Client: A methionine stands out among the lysines and serines at this site on a DUF4251 domain-containing protein from Flavobacteriaceae.

The target is: MKTKLITTMVCLLITSILCGQTKAEERIIKEQSSEKQYLKIKEMVNSGAFRVDVKFVQPMGGSSINRYGDGYYLKISSKTVECNLPYFGEVHTSGYGNGRGIVLDATYENYEVNCKDKKQKIVIKFKANNELENYDIILTVFKNGNSSFSVQSINRNTISYSGKISSIS

The starting nanobody is: QVKLQESGGGLVQPGGSLRLSCASSVPNDDLYEMGWYRQAPGKQRELVAGIIDEGWASYADSVKGRFTISRDDAKNTVFLQMNSLTTEDTAVYYCNALEPSEEEFQNYWGQGTQVTVSS

The two are predicted to dock like this:
């Protein structure tokens, strides 16, 4: 009777400890996985060579527009920005209208990276121009690779895009 | 769900000023963009101002130089300072927020606050 009771009590204590350890281990593994995801994103951004493929376009004051698979992108490499982006919105200079895209192949300027580690996101700001327009660009990259960026120009209403970041191999 | 609550609307004389506030149920830093839209009777809702980050604000042409959007992230609040008001600014003003999701933005709207500019 004494031996059976001690064995049962030890088994119950072991199972309770293991169950508590399993929950603590799952929490630690989830935190480490989240930090590992974010570290990979930080490495990708810090490489200075990455691409955001556009899935959705968010015009100022309008509804989101699905452009998934249409080949629109923002690409950063070697101090340059390259993009081909659709535009929907008001243009403030005469001669422009809806559907005139934003095309860049230029050296970017004032490139700033702000790693918001507590929120596990990265905010990137820079300027670029083509011969017609000057653009300010803000890009937010989340740990899962989802990315949102906005393009601002004196000549147009601001427009936003969402998509997925990937490395340039 | 993000909940937005506007305040600060009211009746004001032409040339006067008002300050609108919008409180968010989530930290401002969890949102991509916050902004203000307005709708006058018989008109479509139009953008007034939006803000993504400090120094990253945009304005409709009709309000540039008169209105200023700002944010207070400690209070989870965005503001619209409206100066030099005219009768053309009379409308219901709505707070808007864009929340990033897995594949697209999610839009959230407040209930609106009436601004009336009248003698």
């Amino acid at each position: 009777m004494k031996t059976k009771l001690i064995t049962t009590m030890v088994c119950l204590l072991i199972t309770s400890i293991l169950c508590g350890q399993t929950k603590a281990e799952e929490r630690i593994i989830k935190e480490q996985s989240s930090e590992k995801q974010y570290l990979k994103i930080k490495e990708m951004v810090n490489s200075g060579a990455f691409r955001v493929d556009v899935k959705f376009v968010q015009p100022m004051g309008g509804s989101s527009i699905n452009r998934y698979g249409d080949g629109y992108y923002l690409k950063i490499s070697s101090k340059t920005v390259e993009c081909n982006l659709p535009y929907f919105g008001e243009v403030h200079t005469s001669g422009y209208g809806n559907g005139r895209g934003i095309v860049l192949d230029a050296t970017y300027e004032n490139y700033e990276v702000n790693c918001k580690d507590k929120k596990q996101k990265i905010v990137i700001k820079f300027k670029a121009n083509n011969e017609l327009e000057n653009y300010d660009i803000i890009l937010t990259v989340f740990k899962n690779g989802n990315s949102s960026f906005s393009v601002q120009s004196i000549n147009r209403n601001t427009i936003s895009y969402s998509g997925k970041i990937s490395s340039i191999s | 769900q993000v909940k937005l609550q506007e305040s600060g609307g009211g009746l004001v004389q032409p040339g006067g000023s008002l300050r609108l506030s919008c409180a968010s149920s989530v930290p401002n830093d969890d949102l991509y963009e916050m902004g203000w839209y307005r709708q006058a009777p018989g008109k479509q809702r139009e953008l007034v101002a939006g803000i993504i980050d400090e120094g990253w604000a945009s304005y409709a042409d009709s309000v540039k130089g008169r209105f200023t959007i700002s944010r207070d992230d400690a209070k989870n609040t965005v503001f619209l300072q409206m100066n030099s008001l005219t009768t053309e600014d009379t409308a219901v003003y709505y707070c808007n927020a864009l929340e990033p999701s897995e594949e697209e933005f999610q839009n959230y709207w407040g209930q609106g606050t009436q601004v009336t500019v009248s003698s």

Consultant: Everything here, structures and binding effects alike, is computed, with no assay behind it. Numbering is sequential along each chain, not by an antibody scheme. Each round edits the baseline, the best binder so far.

Client: With D29E, Y32S, S58V and S101Y, does the binder become less sticky?

Consultant: Yes, far less sticky, by prediction. In the baseline, D29 pairs with target K116 and K121, and Y32 hydrogen-bonds to target S150. The variant has no reliable placement, and no single edit can be blamed.

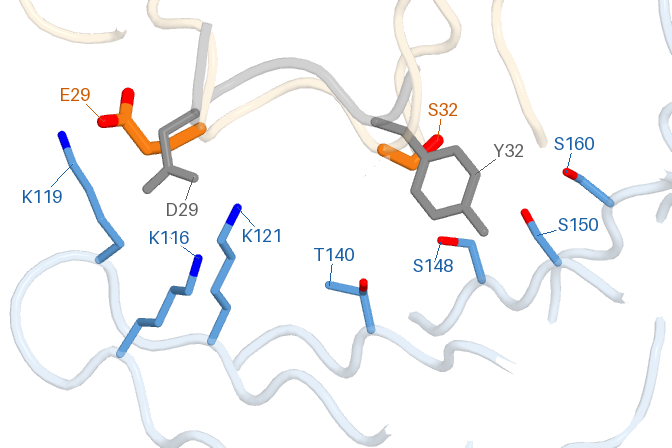
D29E and Y32S near target K116, K121 and S150, with old side chains gray, new ones orange and target residues blue. In every panel, a dashed line is a polar contact in that particular model; a bond that most other predictions lack is treated as absent in the text.

Client: Is the P27W, Y32F, W56T, S58L variant a weaker or stronger partner?

Consultant: Much weaker, the prediction says, with no settled binding position. Threonine probably cannot cover W56's broad patch, including target K125, I138 and Q152, but that edit isn't isolated.

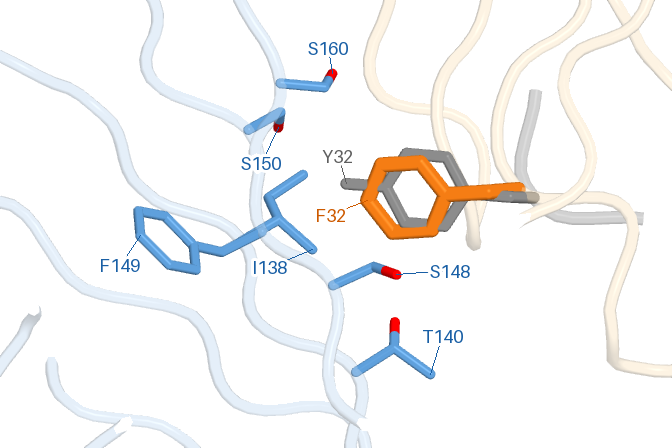
Y32F near target S148, F149 and S150.

Client: Do D30E, E54L, E104V and F105Q improve binding, or are they a liability?

Consultant: They're a large predicted liability. They disturb D30's salt bridge to target K119 and remove the ring lying against target Q58, S148 and S160. Any replacement contacts are uncertain.

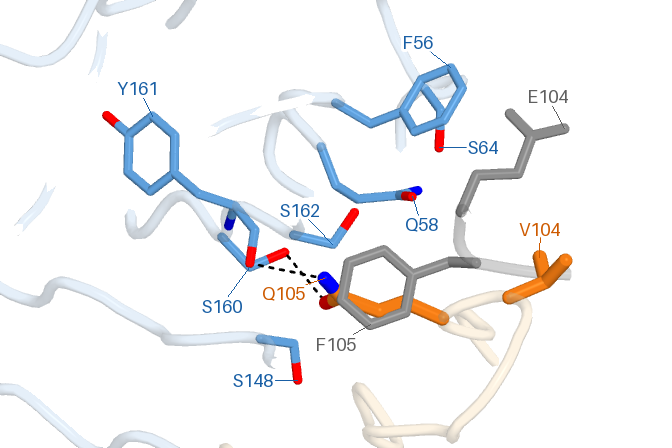
F105Q and E104V near target F56, Q58 and S160.

Client: N107S: good idea or bad idea for binding?

Consultant: Bad idea; predicted binding drops. This CDR3 asparagine only grazes target Q58, and serine makes no lasting contact, so the contacts hardly explain it.

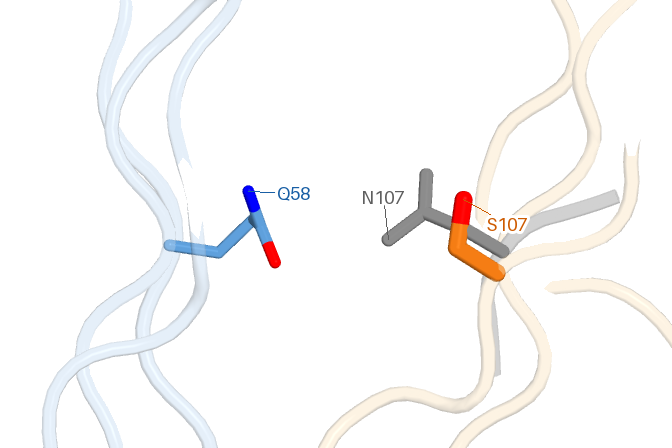
N107S near target Q58.

Client: Do Y32T, I52L, L98V and E103H make the binder less sticky?

Consultant: Yes, far less, as modelled. Before, Y32 rests on target S148, I52 on target I138, and E103 has a backbone hydrogen bond with target S162. The variant can't be placed dependably, leaving the cause open.

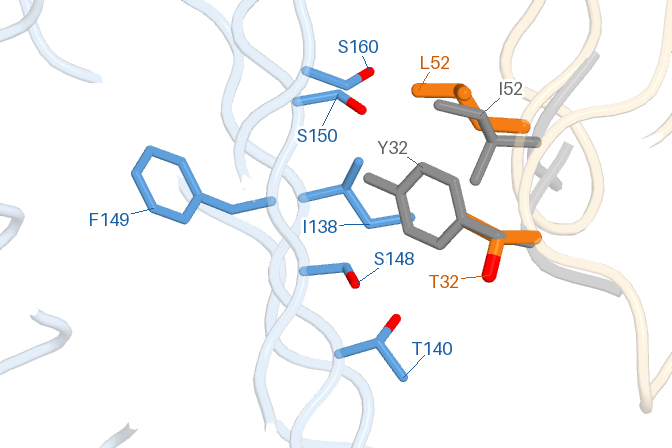
Y32T and I52L, overlaid on the earlier pose, near target I138, S148 and S150.

Client: Does E103I alone make a weaker or stronger partner?

Consultant: Much weaker in the prediction, with no convincing arrangement. Isoleucine could in principle keep the backbone bond to target S162, so that contact offers no explanation.

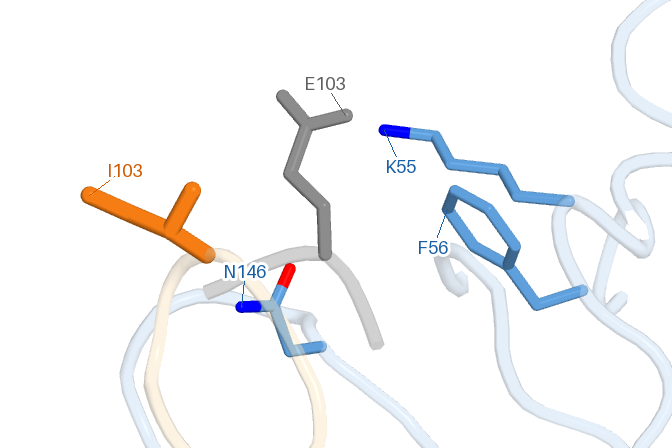
E103I, overlaid on the earlier pose, near target K55, F56 and N146.

Client: Does W56F improve binding, or is it a liability?

Consultant: It's a predicted liability. The smaller CDR2 ring keeps target D136 and Q152 but loses K125, I137, I138 and S150. Binder E103 also loses its backbone bond. Reduced coverage may be the cost here.

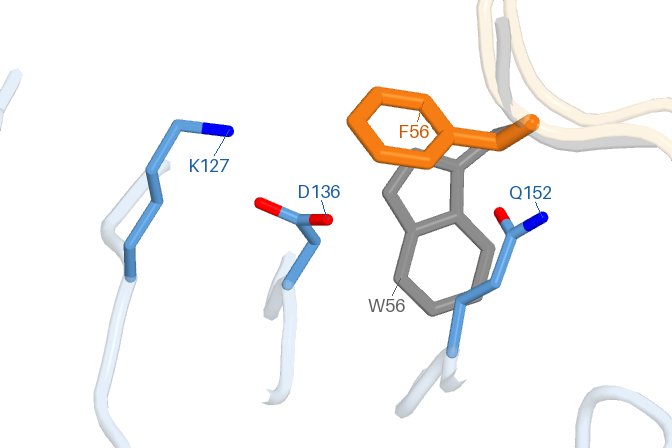
W56F near target K127, D136 and Q152, with the old binder overlaid on the new pose.

Client: P27S, D29Q and S58R: good idea or bad?

Consultant: Bad idea; computed binding drops. S27 gains a hydrogen bond to target K119 and R58 meets target T158, but neutral Q29 gives up the salt bridges to target K116 and K121. The binder shifts, and its Y37 leaves target G61. Those losses plausibly outweigh the gains.

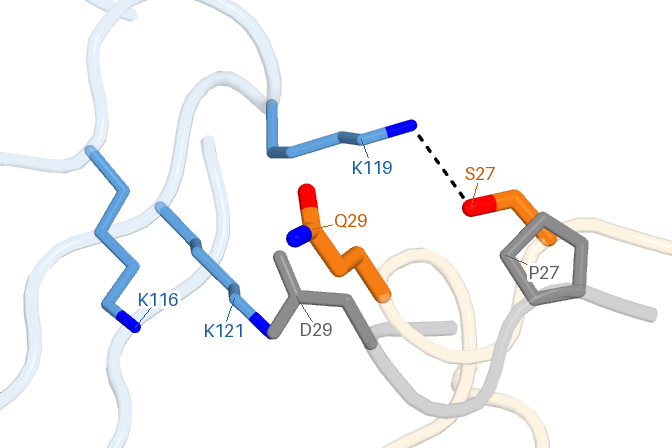
D29Q and P27S near target K116, K119 and K121.

Client: With E102G, does the binder become less sticky?

Consultant: No, it's predicted to be stickier, and becomes the baseline. Glycine keeps the backbone bond to target N146, while neighbouring binder E103 gains packing and a salt bridge with target K55. Added flexibility may let CDR3 settle better.

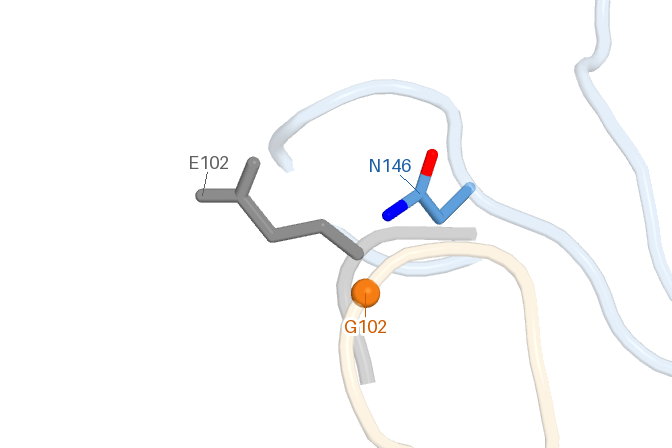
E102G near target N146.

Client: Do Y32A, G50L, S58I and E103N give a weaker or stronger partner?

Consultant: A far weaker one is expected. A32 touches target F142 but loses the bonds to S150, and N103 cannot form the salt bridge with target K55. Although I58 rests against target Q152 and T158, the binder moves, and its D29 and D30 lose their respective pairings with target K116 and K119.

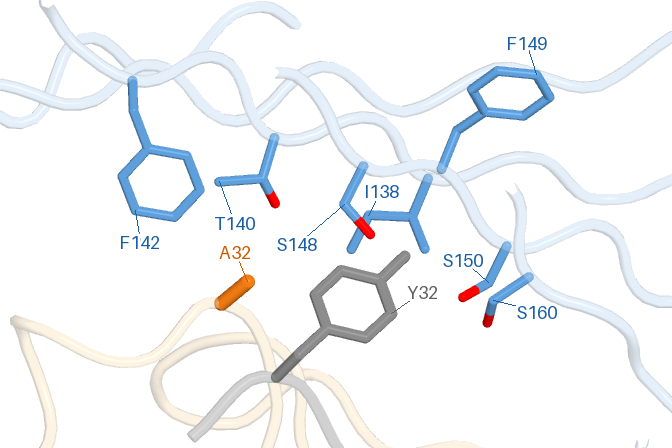
Y32A near target F142, S148 and S150.

Client: Are D30Q, D53G, S58R and F105Y an improvement or a liability?

Consultant: A large liability, as computed, with no trustworthy placement. The acids pairing with target K119 and K125 disappear, and a hydroxyl joins the ring that lay against target S148. Either change could contribute.

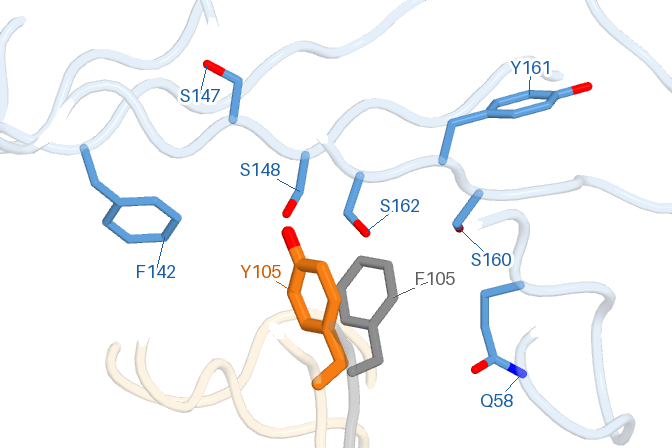
F105Y, overlaid on the earlier pose, near target Q58, S148 and S160.

Client: Y32I, E33S and E103D: good idea or bad?

Consultant: Bad idea; modelled binding falls. D103 preserves the salt bridge to target K55, but I32 loses the hydrogen bonds to target S150, S33 makes no stable contact, and binder W56 covers less. I suspect the losses around S150.

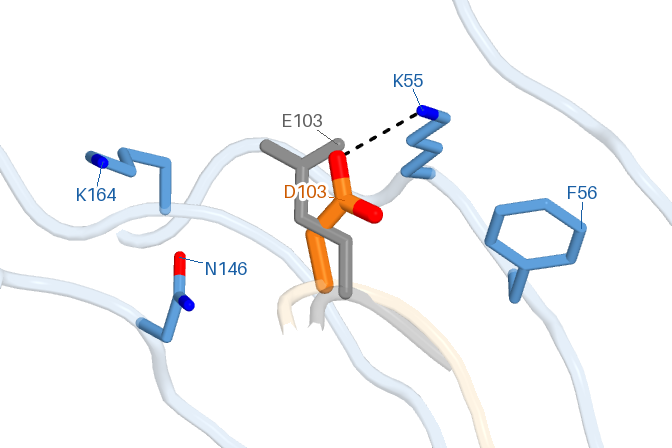
E103D near target K55, F56 and N146.

Client: Is the binder less sticky with D29W, I52W, D53I and L98H?

Consultant: Yes, far less, by prediction. Positions 29 and 53 lose their salt bridges to target lysines. I53 finds target V123 and I138, but bulky W52 only brushes the surface, and the shifted binder loses Y32's hold on target S148 and S150. Lost charge and added bulk may both matter.

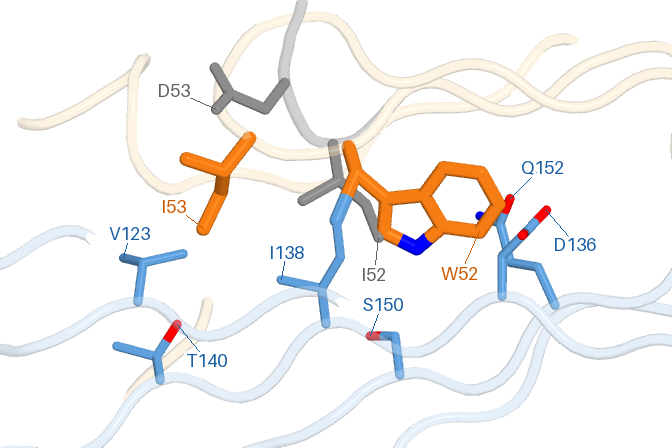
I52W and D53I near target V123, I138 and Q152, with the old binder overlaid on the new pose.

Client: Is Y32F by itself a weaker or stronger partner?

Consultant: Weaker, it appears from the prediction. The ring still lies on target S148, and now F149 and S150, but without a hydroxyl it loses the hydrogen bonds to S150. This serine-rich patch seems to reward a polar group.

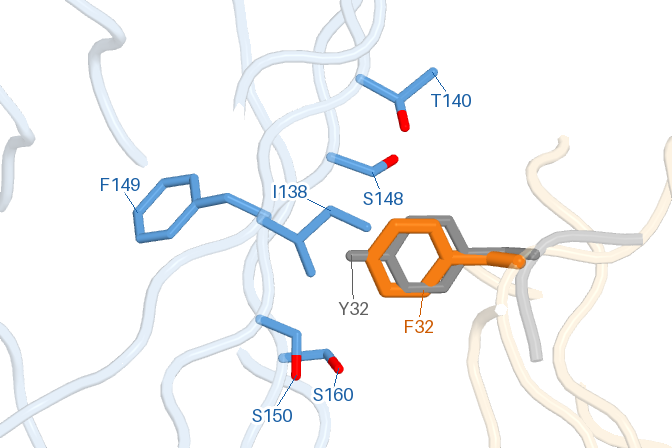
Y32F near target S148, F149 and S150.

Client: Do Y32H, W56F, E103I and N107S improve binding, or are they a liability?

Consultant: They improve predicted binding, and all join the baseline. H32 hydrogen-bonds to target S150 and S160. Binder F56 covers target D136, I137, I138 and Q152. I103 trades the salt bridge for packing alone against target K55, F56 and G163, keeping its backbone bond, while S107 has no lasting contact.

The last three edits each hurt the starting design alone. Histidine, the inherited G102 or the combination may change their effect; nothing separates these possibilities.

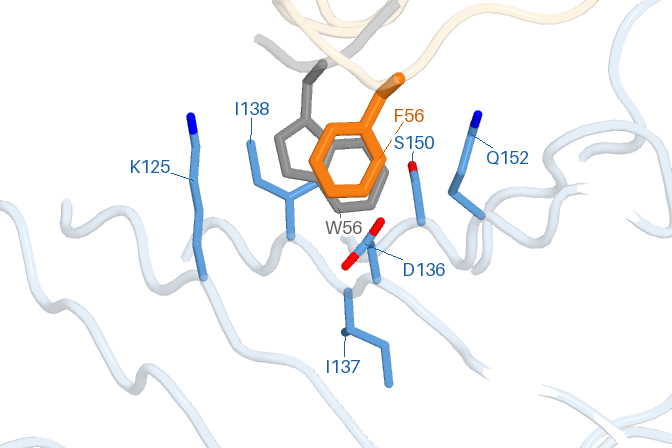
W56F near target D136, I137, I138 and Q152.

Client: E33Q, D53K and S58D: good idea or bad?

Consultant: Good idea; predicted affinity rises, and all are kept. Q33 stays on target M60. D58 retains serine's hydrogen bonds to target T158 and adds packing there. K53 loses the salt bridge to target K125 and sits near the like charges of K116 and K121, but binder E54 takes over that bridge, perhaps compensating. No edit earns the credit alone.

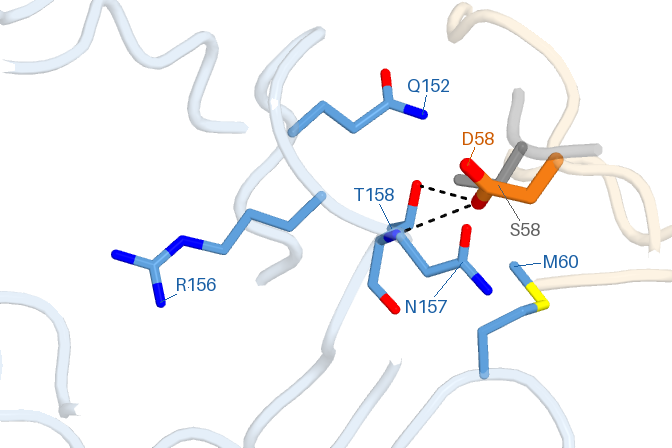
S58D near target M60, N157 and T158.

Client: Which design is best overall?

Consultant: That one, predicted to bind far better than the start. It carries Y32H, E33Q, D53K, W56F, S58D, E102G, E103I and N107S.

Its sequence is: QVKLQESGGGLVQPGGSLRLSCASSVPNDDLHQMGWYRQAPGKQRELVAGIIKEGFADYADSVKGRFTISRDDAKNTVFLQMNSLTTEDTAVYYCNALEPSGIEFQSYWGQGTQVTVSS

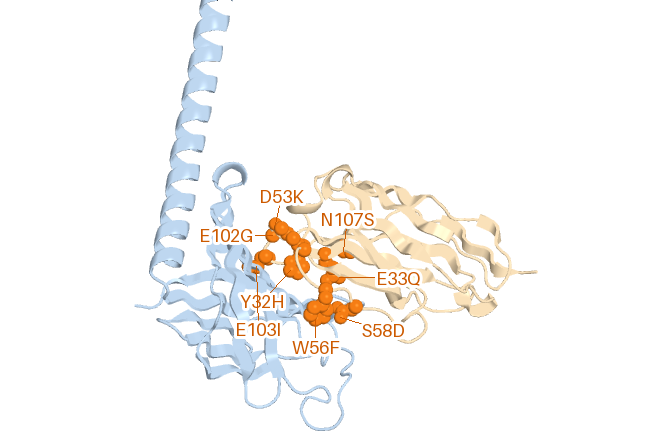
The final complex, target pale blue and binder pale orange, with side chains that differ from the start as orange spheres.

Client: What does this target want from a binder?

Consultant: The predictions favor acids facing its lysines: binder D29 and D30 toward target K116, K119 and K121, and an acid at 53 or 54 toward K125. At binder 32 they favor a hydrogen-bonding ring facing target S150 or S160. Aromatics at binder 56 and 105 cover the strands around target Q152 and S148, while a small polar residue at binder 58 bonds to target T158, beside M60.

In CDR3, they favor glycine at 102 and a backbone bond from 103 to target S162. They disfavor stripping the hydrogen-bonding group from binder 32, and combinations that neutralize its D29 or D30. W56F, E103I and N107S are favored only in combination, so avoid transferring them singly.